Designing a minibinder for a Francisella guanylyltransferase

How does a small protein grip a site made of loops and helices, where greasy side chains lie among polar groups and exposed backbone? Every patch it covers must give up its water, and the binder has to offer suitable chemistry in return. Our target is molybdenum cofactor guanylyltransferase from Francisella, and our binder has 91 residues. All structures and binding outcomes here are computed predictions, not assay results.

Target sequence: MSISTKKYAGIILAGGLSSRMGKDKSYLNINGKTFLQKSYETLHSVLGDHVYISGHYQGYKCLSDKYPKSGPASAILGISDYLLEDGYKKVVIIPVDMPYIEKSTILKGFERLAKFEAKAVIFDSYFLPCWLDIRNLNKAATTIQSPQNISIKKLLFDNMDCISIQSENIYAKNFININTPNDFNMLNGDKSK

Starting binder: MSKRAVEVIRELLKEDVRRGYVWYKIEVKKLVDEKGREYDGLAKVFVKKEKFDEVVKALRGIKQVKDVLETGITYGDWLLALAFFKLYDEQ

Each candidate is made from the parent, the best design so far, and compared with it. Edits are always in the binder, and the residues they touch are the target's.

Q: Binder Tyr24, in strand 1, has no lasting contact with the target. The edit p.Tyr24Phe would impair predicted recognition. True?

A: Not true; it stays about steady, and we keep the parent. Phenylalanine finds no partner either, so the hydroxyl seems dispensable.

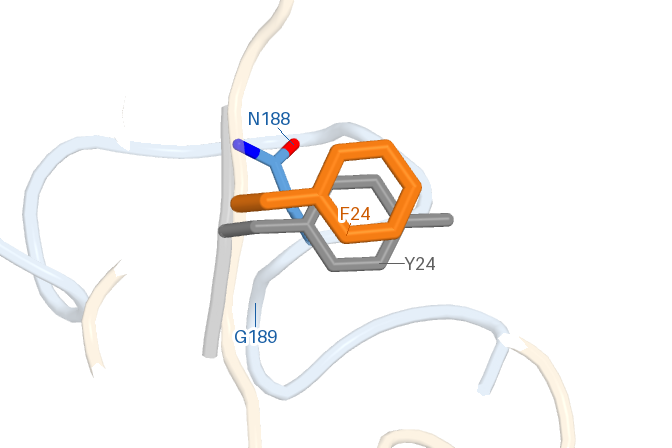
The edit p.Tyr24Phe, with the old side chain gray, the new one orange, and target Asn188 and Gly189 blue. The close-ups each come from a single predicted structure, whose polar contacts are dashed; the text follows the consensus of the predictions, so the two can differ.

Q: Binder Ile73, in strand 5, nestles among target Ile30, Phe35, Tyr100 and Ile178. Does p.Ile73Ala weaken or strengthen predicted binding?

A: It weakens it greatly, and the parent stays. The binder can no longer be placed reliably, so we cannot read new contacts. A methyl group is probably too small to fill this hydrophobic pocket.

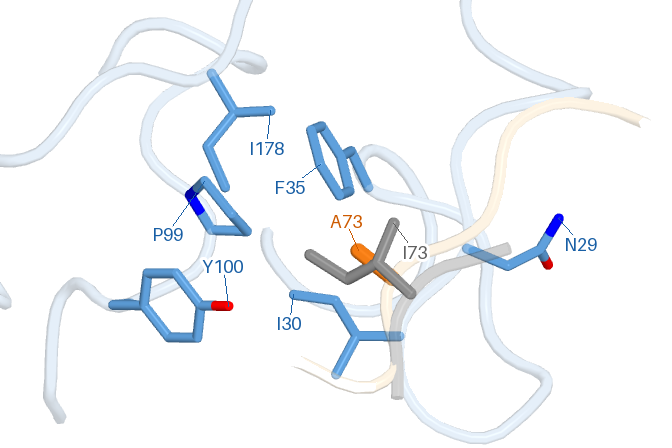
The edit p.Ile73Ala amid target Ile30, Phe35, Tyr100 and Ile178.

Q: Binder Val17, in helix 1, makes no regular contact; Trp23, in strand 1, lies against target Asn179, Thr180 and Pro181; and Phe46, in strand 3, meets Pro181. Would p.Val17Gly + p.Trp23Asn + p.Phe46Trp be expected to raise or lower binding?

A: Raise it, most likely, and this becomes the parent. Gly17 remains uninvolved, while Asn23 touches target Pro181 and hydrogen-bonds to its backbone. Trp46 covers target Leu28, Thr180, Pro181 and Phe184 and hydrogen-bonds to the Asn179 backbone. Binder Tyr75 gains target Tyr27, and binder Lys44 gains Phe184 but loses its bond to Asn179. The indole at 46, broader than a phenyl ring and able to donate a hydrogen bond, may help, but we cannot divide the credit among these edits.

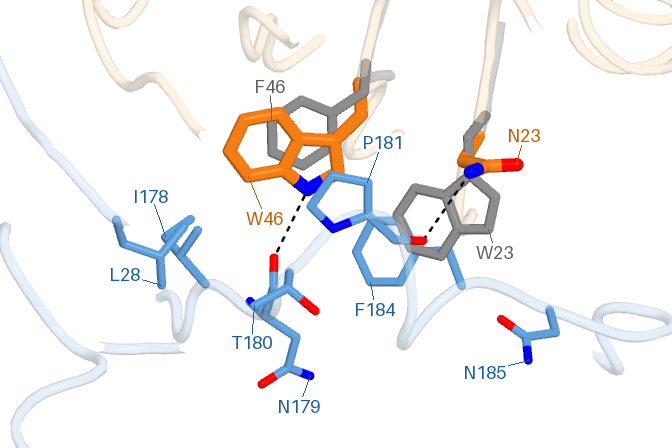
The edits p.Phe46Trp + p.Trp23Asn beside target Leu28, Asn179, Thr180, Pro181 and Phe184.

Q: Binder Leu69, in strand 4, grazes target Tyr100 and Lys173, and loop residue Thr71 grazes Ile30, Asn31 and Tyr100. Binder Tyr75, in strand 5, hydrogen-bonds to target Asp24 and also contacts Tyr27, Leu28, Thr180 and Pro181. Making p.Leu69Pro + p.Thr71Ile + p.Tyr75Ser would impair modelled recognition. True?

A: Not true; it hardly moves, and the parent stays. Pro69 loses touch, Ile71 keeps the same faint contacts, and Ser75 retains only target Pro181. The contacts do not explain why losing the ring costs so little.

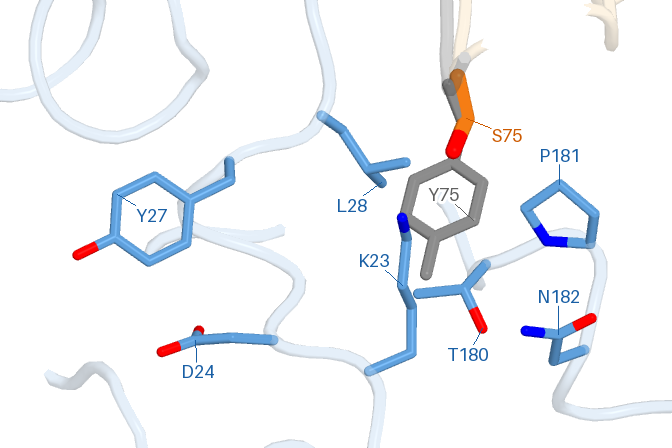
The edit p.Tyr75Ser near target Asp24, Tyr27, Leu28 and Pro181.

Q: Binder Asn23 touches target Pro181 and bonds to its backbone. Does p.Asn23Leu weaken or strengthen computed binding?

A: Neither; it is about steady, so we keep asparagine. Leucine gives up the hydrogen bond but reaches target Phe184 and Asn185 as well as Pro181, perhaps an even trade.

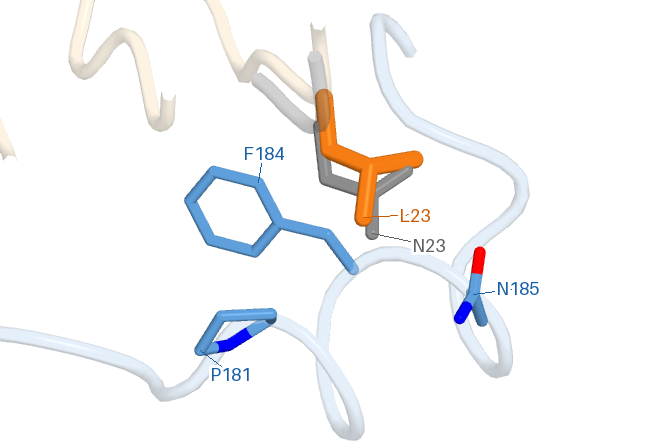
The edit p.Asn23Leu with target Pro181, Phe184 and Asn185.

Q: Binder Lys25, in strand 1, leans on target Phe184. Would p.Lys25Ala be expected to raise or lower binding?

A: Neither, most likely, and the parent stands. Alanine still touches Phe184, suggesting that lysine's length and charge add little.

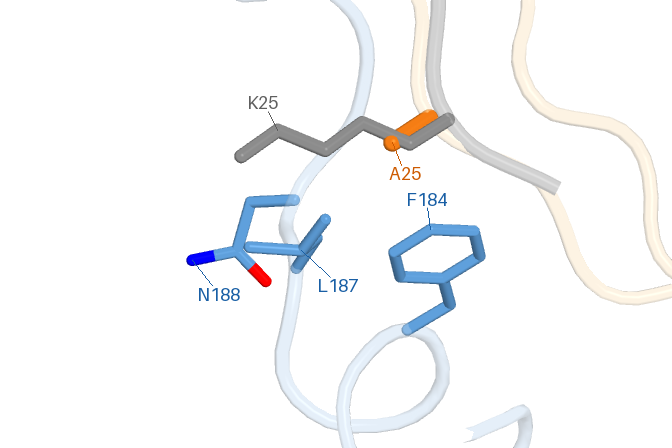
The edit p.Lys25Ala near target Phe184, Leu187 and Asn188.

Q: Binder Arg4, in a loop, has no regular partner. Tyr24 now makes a backbone hydrogen bond to target Asn188, and Tyr75 bonds to target Asp24 while touching Tyr27, Leu28, Thr180 and Pro181. Making p.Arg4Glu + p.Tyr24Leu + p.Tyr75Phe would impair predicted recognition. True?

A: Not true; it holds about level, and the parent remains. Glu4 finds no partner, Leu24 meets target Leu187, and binder Asn23 gains Phe184. Phe75 loses target Asp24 but keeps its other neighbours, so that hydrogen bond appears inessential.

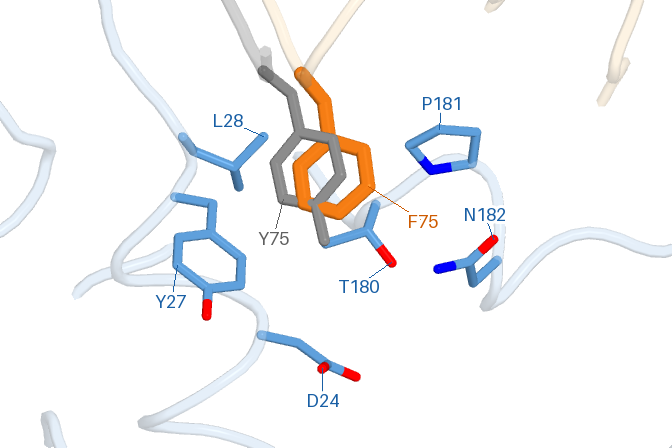
The edit p.Tyr75Phe beside target Asp24, Tyr27, Leu28 and Pro181.

Q: Binder Trp46 spans target Leu28, Thr180, Pro181 and Phe184 and bonds to the Asn179 backbone. Does p.Trp46Asp weaken or strengthen modelled binding?

A: It weakens it sharply, so tryptophan stays. Aspartate reaches only Phe184. Binder Asn23 gains Phe184 but loses its bond to Pro181, and binder Tyr75 loses Tyr27. A short carboxylate probably leaves this largely nonpolar patch uncovered, and pays to shed water besides.

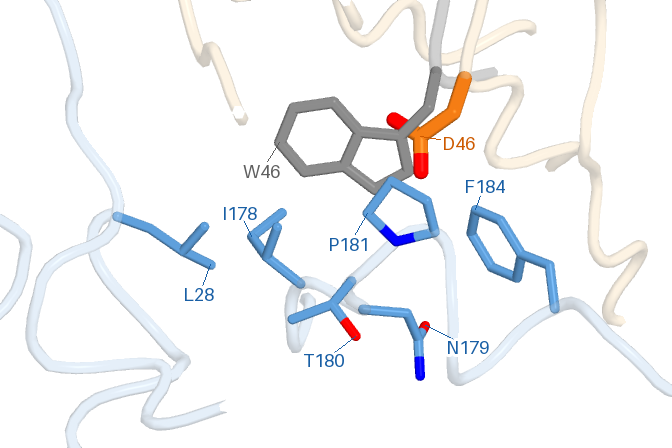
The edit p.Trp46Asp with target Leu28, Asn179, Pro181 and Phe184.

Q: Binder Gly72, in a loop, shares a backbone-to-backbone hydrogen bond with target Asn31. Would p.Gly72Asp be expected to raise or lower binding?

A: Raise it, most likely, giving a new parent. Aspartate keeps that bond, contacts target Ile30 and Asn31, and hydrogen-bonds to Tyr100. A small polar side chain plausibly suits this edge of the pocket, and replacing glycine may also steady the loop.

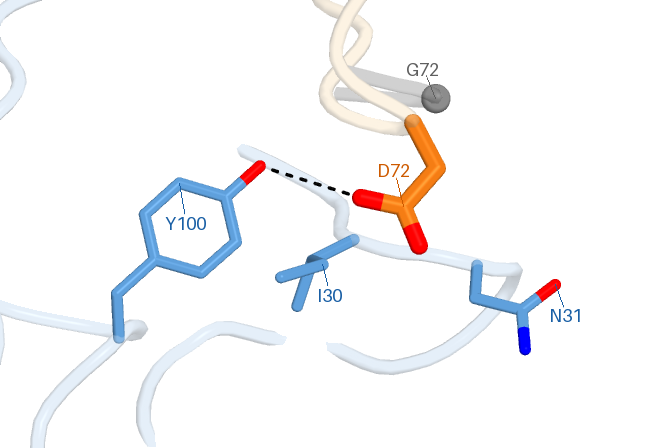
The edit p.Gly72Asp beside target Ile30, Asn31 and Tyr100.

Q: Binder Gly76, in a loop, makes no persistent contact. The edit p.Gly76Glu would impair computed recognition. True?

A: Not true; it stays much the same, and we keep glycine. Glutamate only brushes target Tyr27, probably too lightly to matter, while binder Asn23 regains its bond to the Pro181 backbone.

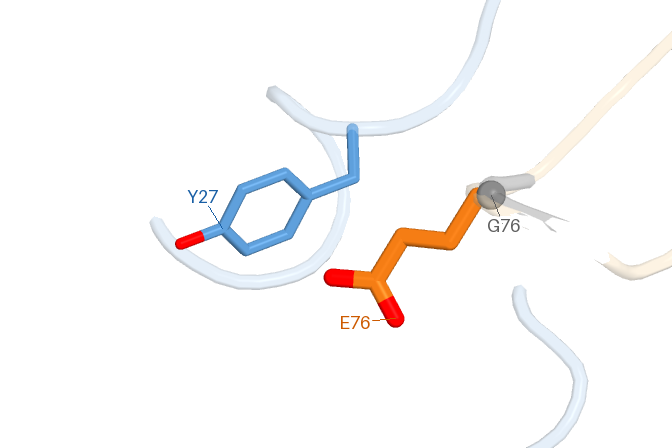
The edit p.Gly76Glu near target Tyr27.

Q: Binder Asp33, in strand 2, rests against target Tyr171. Does p.Asp33Trp weaken or strengthen predicted binding?

A: It strengthens it, and this becomes the parent. Tryptophan lies across target Ala172, Lys173 and Ile176, while binder Val32 and Lys35 take over from Glu34 against Tyr171. Binder Lys44 gains Ile176 but loses a bond to Asn177, and binder Leu69 leaves Lys173. The large ring probably buries more nonpolar surface, though the neighbouring shifts may contribute.

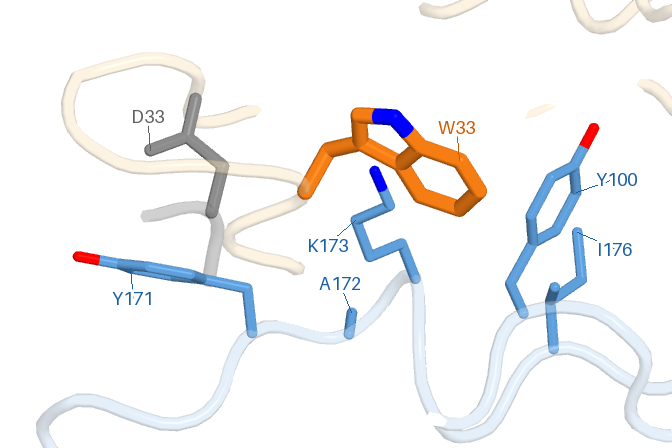
The edit p.Asp33Trp with target Tyr171, Ala172, Lys173 and Ile176.

Q: Binder Leu31, in strand 2, touches target Ala172. Tyr75 now bonds to both side chain and backbone of target Asp24, alongside its ring contacts, and Gly76 skims target Tyr27. Would p.Leu31Tyr + p.Tyr75His + p.Gly76Asn be expected to raise or lower binding?

A: Lower it, most likely, so the parent stays. Tyr31 still meets target Ala172, His75 keeps only Leu28 and Pro181, and Asn76 has no lasting partner. Binder Lys44 regains a bond to Asn177. It is tempting to blame position 75, but an earlier candidate tolerated serine there, so the cause remains unresolved.

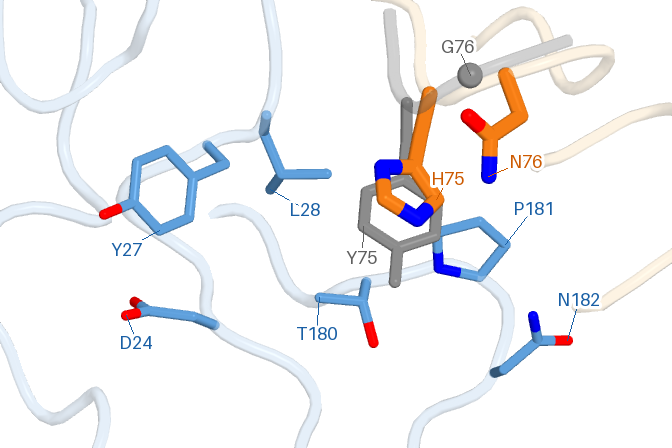
The edits p.Tyr75His + p.Gly76Asn near target Asp24, Tyr27, Leu28 and Pro181.

Q: In this parent, binder Asp72 touches target Asn31 and pairs with its backbone. The edit p.Asp72Asn would impair modelled recognition. True?

A: Not true; it is about steady, and aspartate stays. Asparagine preserves the backbone pairing and adds a hydrogen bond to Asn31. The negative charge therefore seems unnecessary.

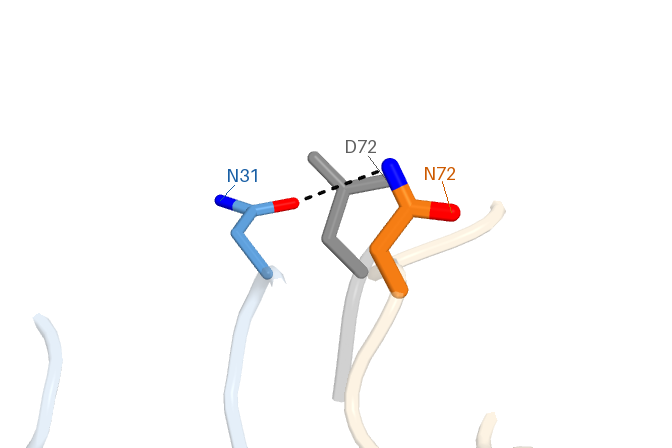
The edit p.Asp72Asn beside target Asn31.

Q: Binder Trp33 covers target Ala172, Lys173 and Ile176; Lys44, in strand 3, touches target Ile176 and Phe184 and bonds to the Asn177 backbone; and Asp72 pairs with target Asn31. Does p.Trp33Asp + p.Lys44Leu + p.Asp72His weaken or strengthen computed binding?

A: It weakens it, and we keep the parent. Asp33 returns to target Tyr171, Leu44 retains only Phe184, and His72 preserves the Asn31 contacts. Binder Glu34 replaces Val32 and Lys35 against Tyr171, and binder Leu82 loses Ile176. Undoing the favourable tryptophan probably contributes, although the other edits may share the blame.

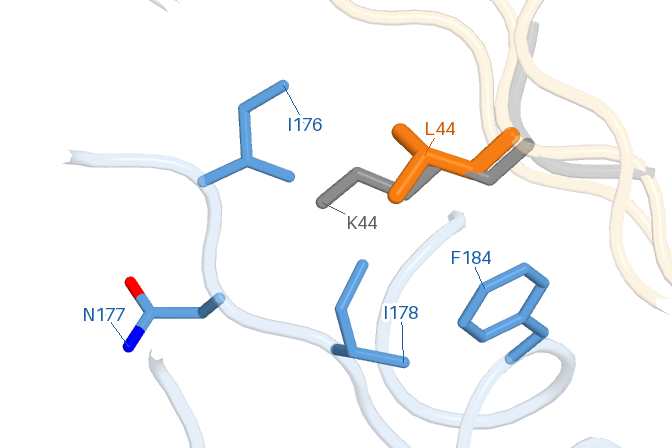
The edit p.Lys44Leu with target Ile176, Asn177, Ile178 and Phe184.

Q: Binder Tyr24 now rests on target Asn188, Asp72 pairs with target Asn31, and Ile73 sits among target Ile30, Phe35, Tyr100 and Ile178. Would p.Tyr24Phe + p.Asp72Met + p.Ile73Ala be expected to raise or lower binding?

A: Lower it, most likely by a wide margin, and the parent stands. Phe24 makes a backbone hydrogen bond to target Asn188, and binder Lys44 regains a bond to Asn177. Met72 touches target Asn31 without the backbone pairing, and Ala73 reaches only Ile30. Since p.Ile73Ala was very damaging alone, the underfilled pocket is our leading suspect.

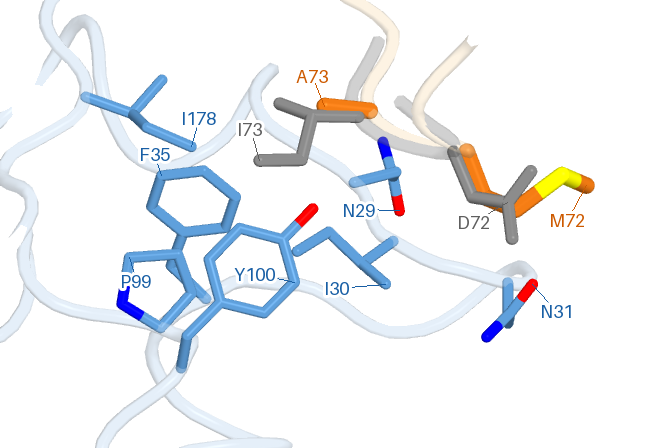
The edits p.Ile73Ala + p.Asp72Met amid target Ile30, Asn31, Phe35, Tyr100 and Ile178.

Q: Binder Gly76 just skims target Tyr27. The edit p.Gly76Leu would impair predicted recognition. True?

A: Not true; it changes little, and the parent stays. Leucine settles against Tyr27, but this contact appears peripheral, consistent with the glutamate result.

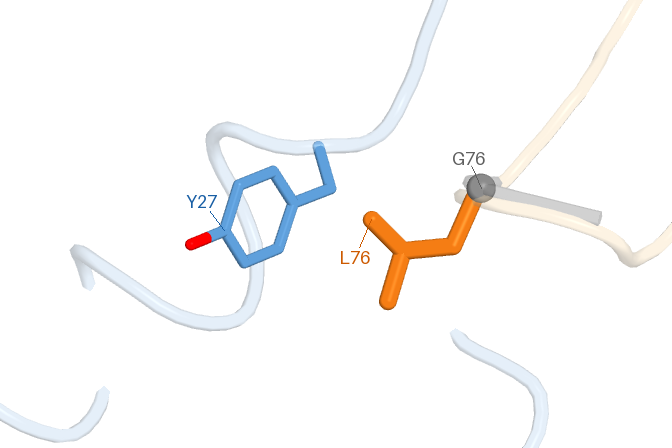
The edit p.Gly76Leu beside target Tyr27.

The best design overall carries p.Val17Gly + p.Trp23Asn + p.Asp33Trp + p.Phe46Trp + p.Gly72Asp. It is predicted to bind far better than the start, with a confidently modelled interface.

Final binder: MSKRAVEVIRELLKEDGRRGYVNYKIEVKKLVWEKGREYDGLAKVWVKKEKFDEVVKALRGIKQVKDVLETDITYGDWLLALAFFKLYDEQ

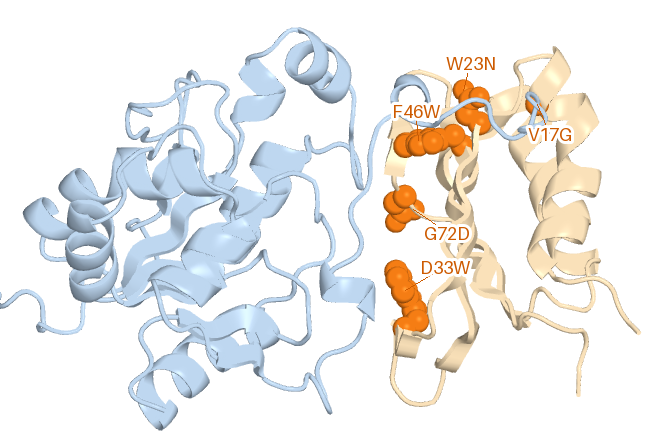
The whole final complex, with the target pale blue, the binder pale orange, and side chains that differ from the start as orange spheres.

So what does this target want? The predictions favour a substantial hydrophobic side chain at binder position 73, here isoleucine, among target Ile30, Phe35, Tyr100 and Ile178. They favour tryptophan at 46, over target Leu28, Pro181 and Phe184, and again at 33, across target Ala172, Lys173 and Ile176. At 72 they prefer aspartate to glycine, with asparagine doing about as well. Around these positions, the model pairs the backbones of binder Val32, Asp72 and Thr74 with target Ala172, Asn31 and Asn29, respectively, and bonds binder Lys44 to the Asn177 backbone, though no candidate isolates the worth of those bonds.

Binder positions 23, 24, 25 and 76 tolerate the single edits tried, while the evidence at 75 is mixed and comes only from combinations. Above all, the predictions argue against shrinking Ile73 to alanine or putting a short acidic side chain in place of Trp33 or Trp46.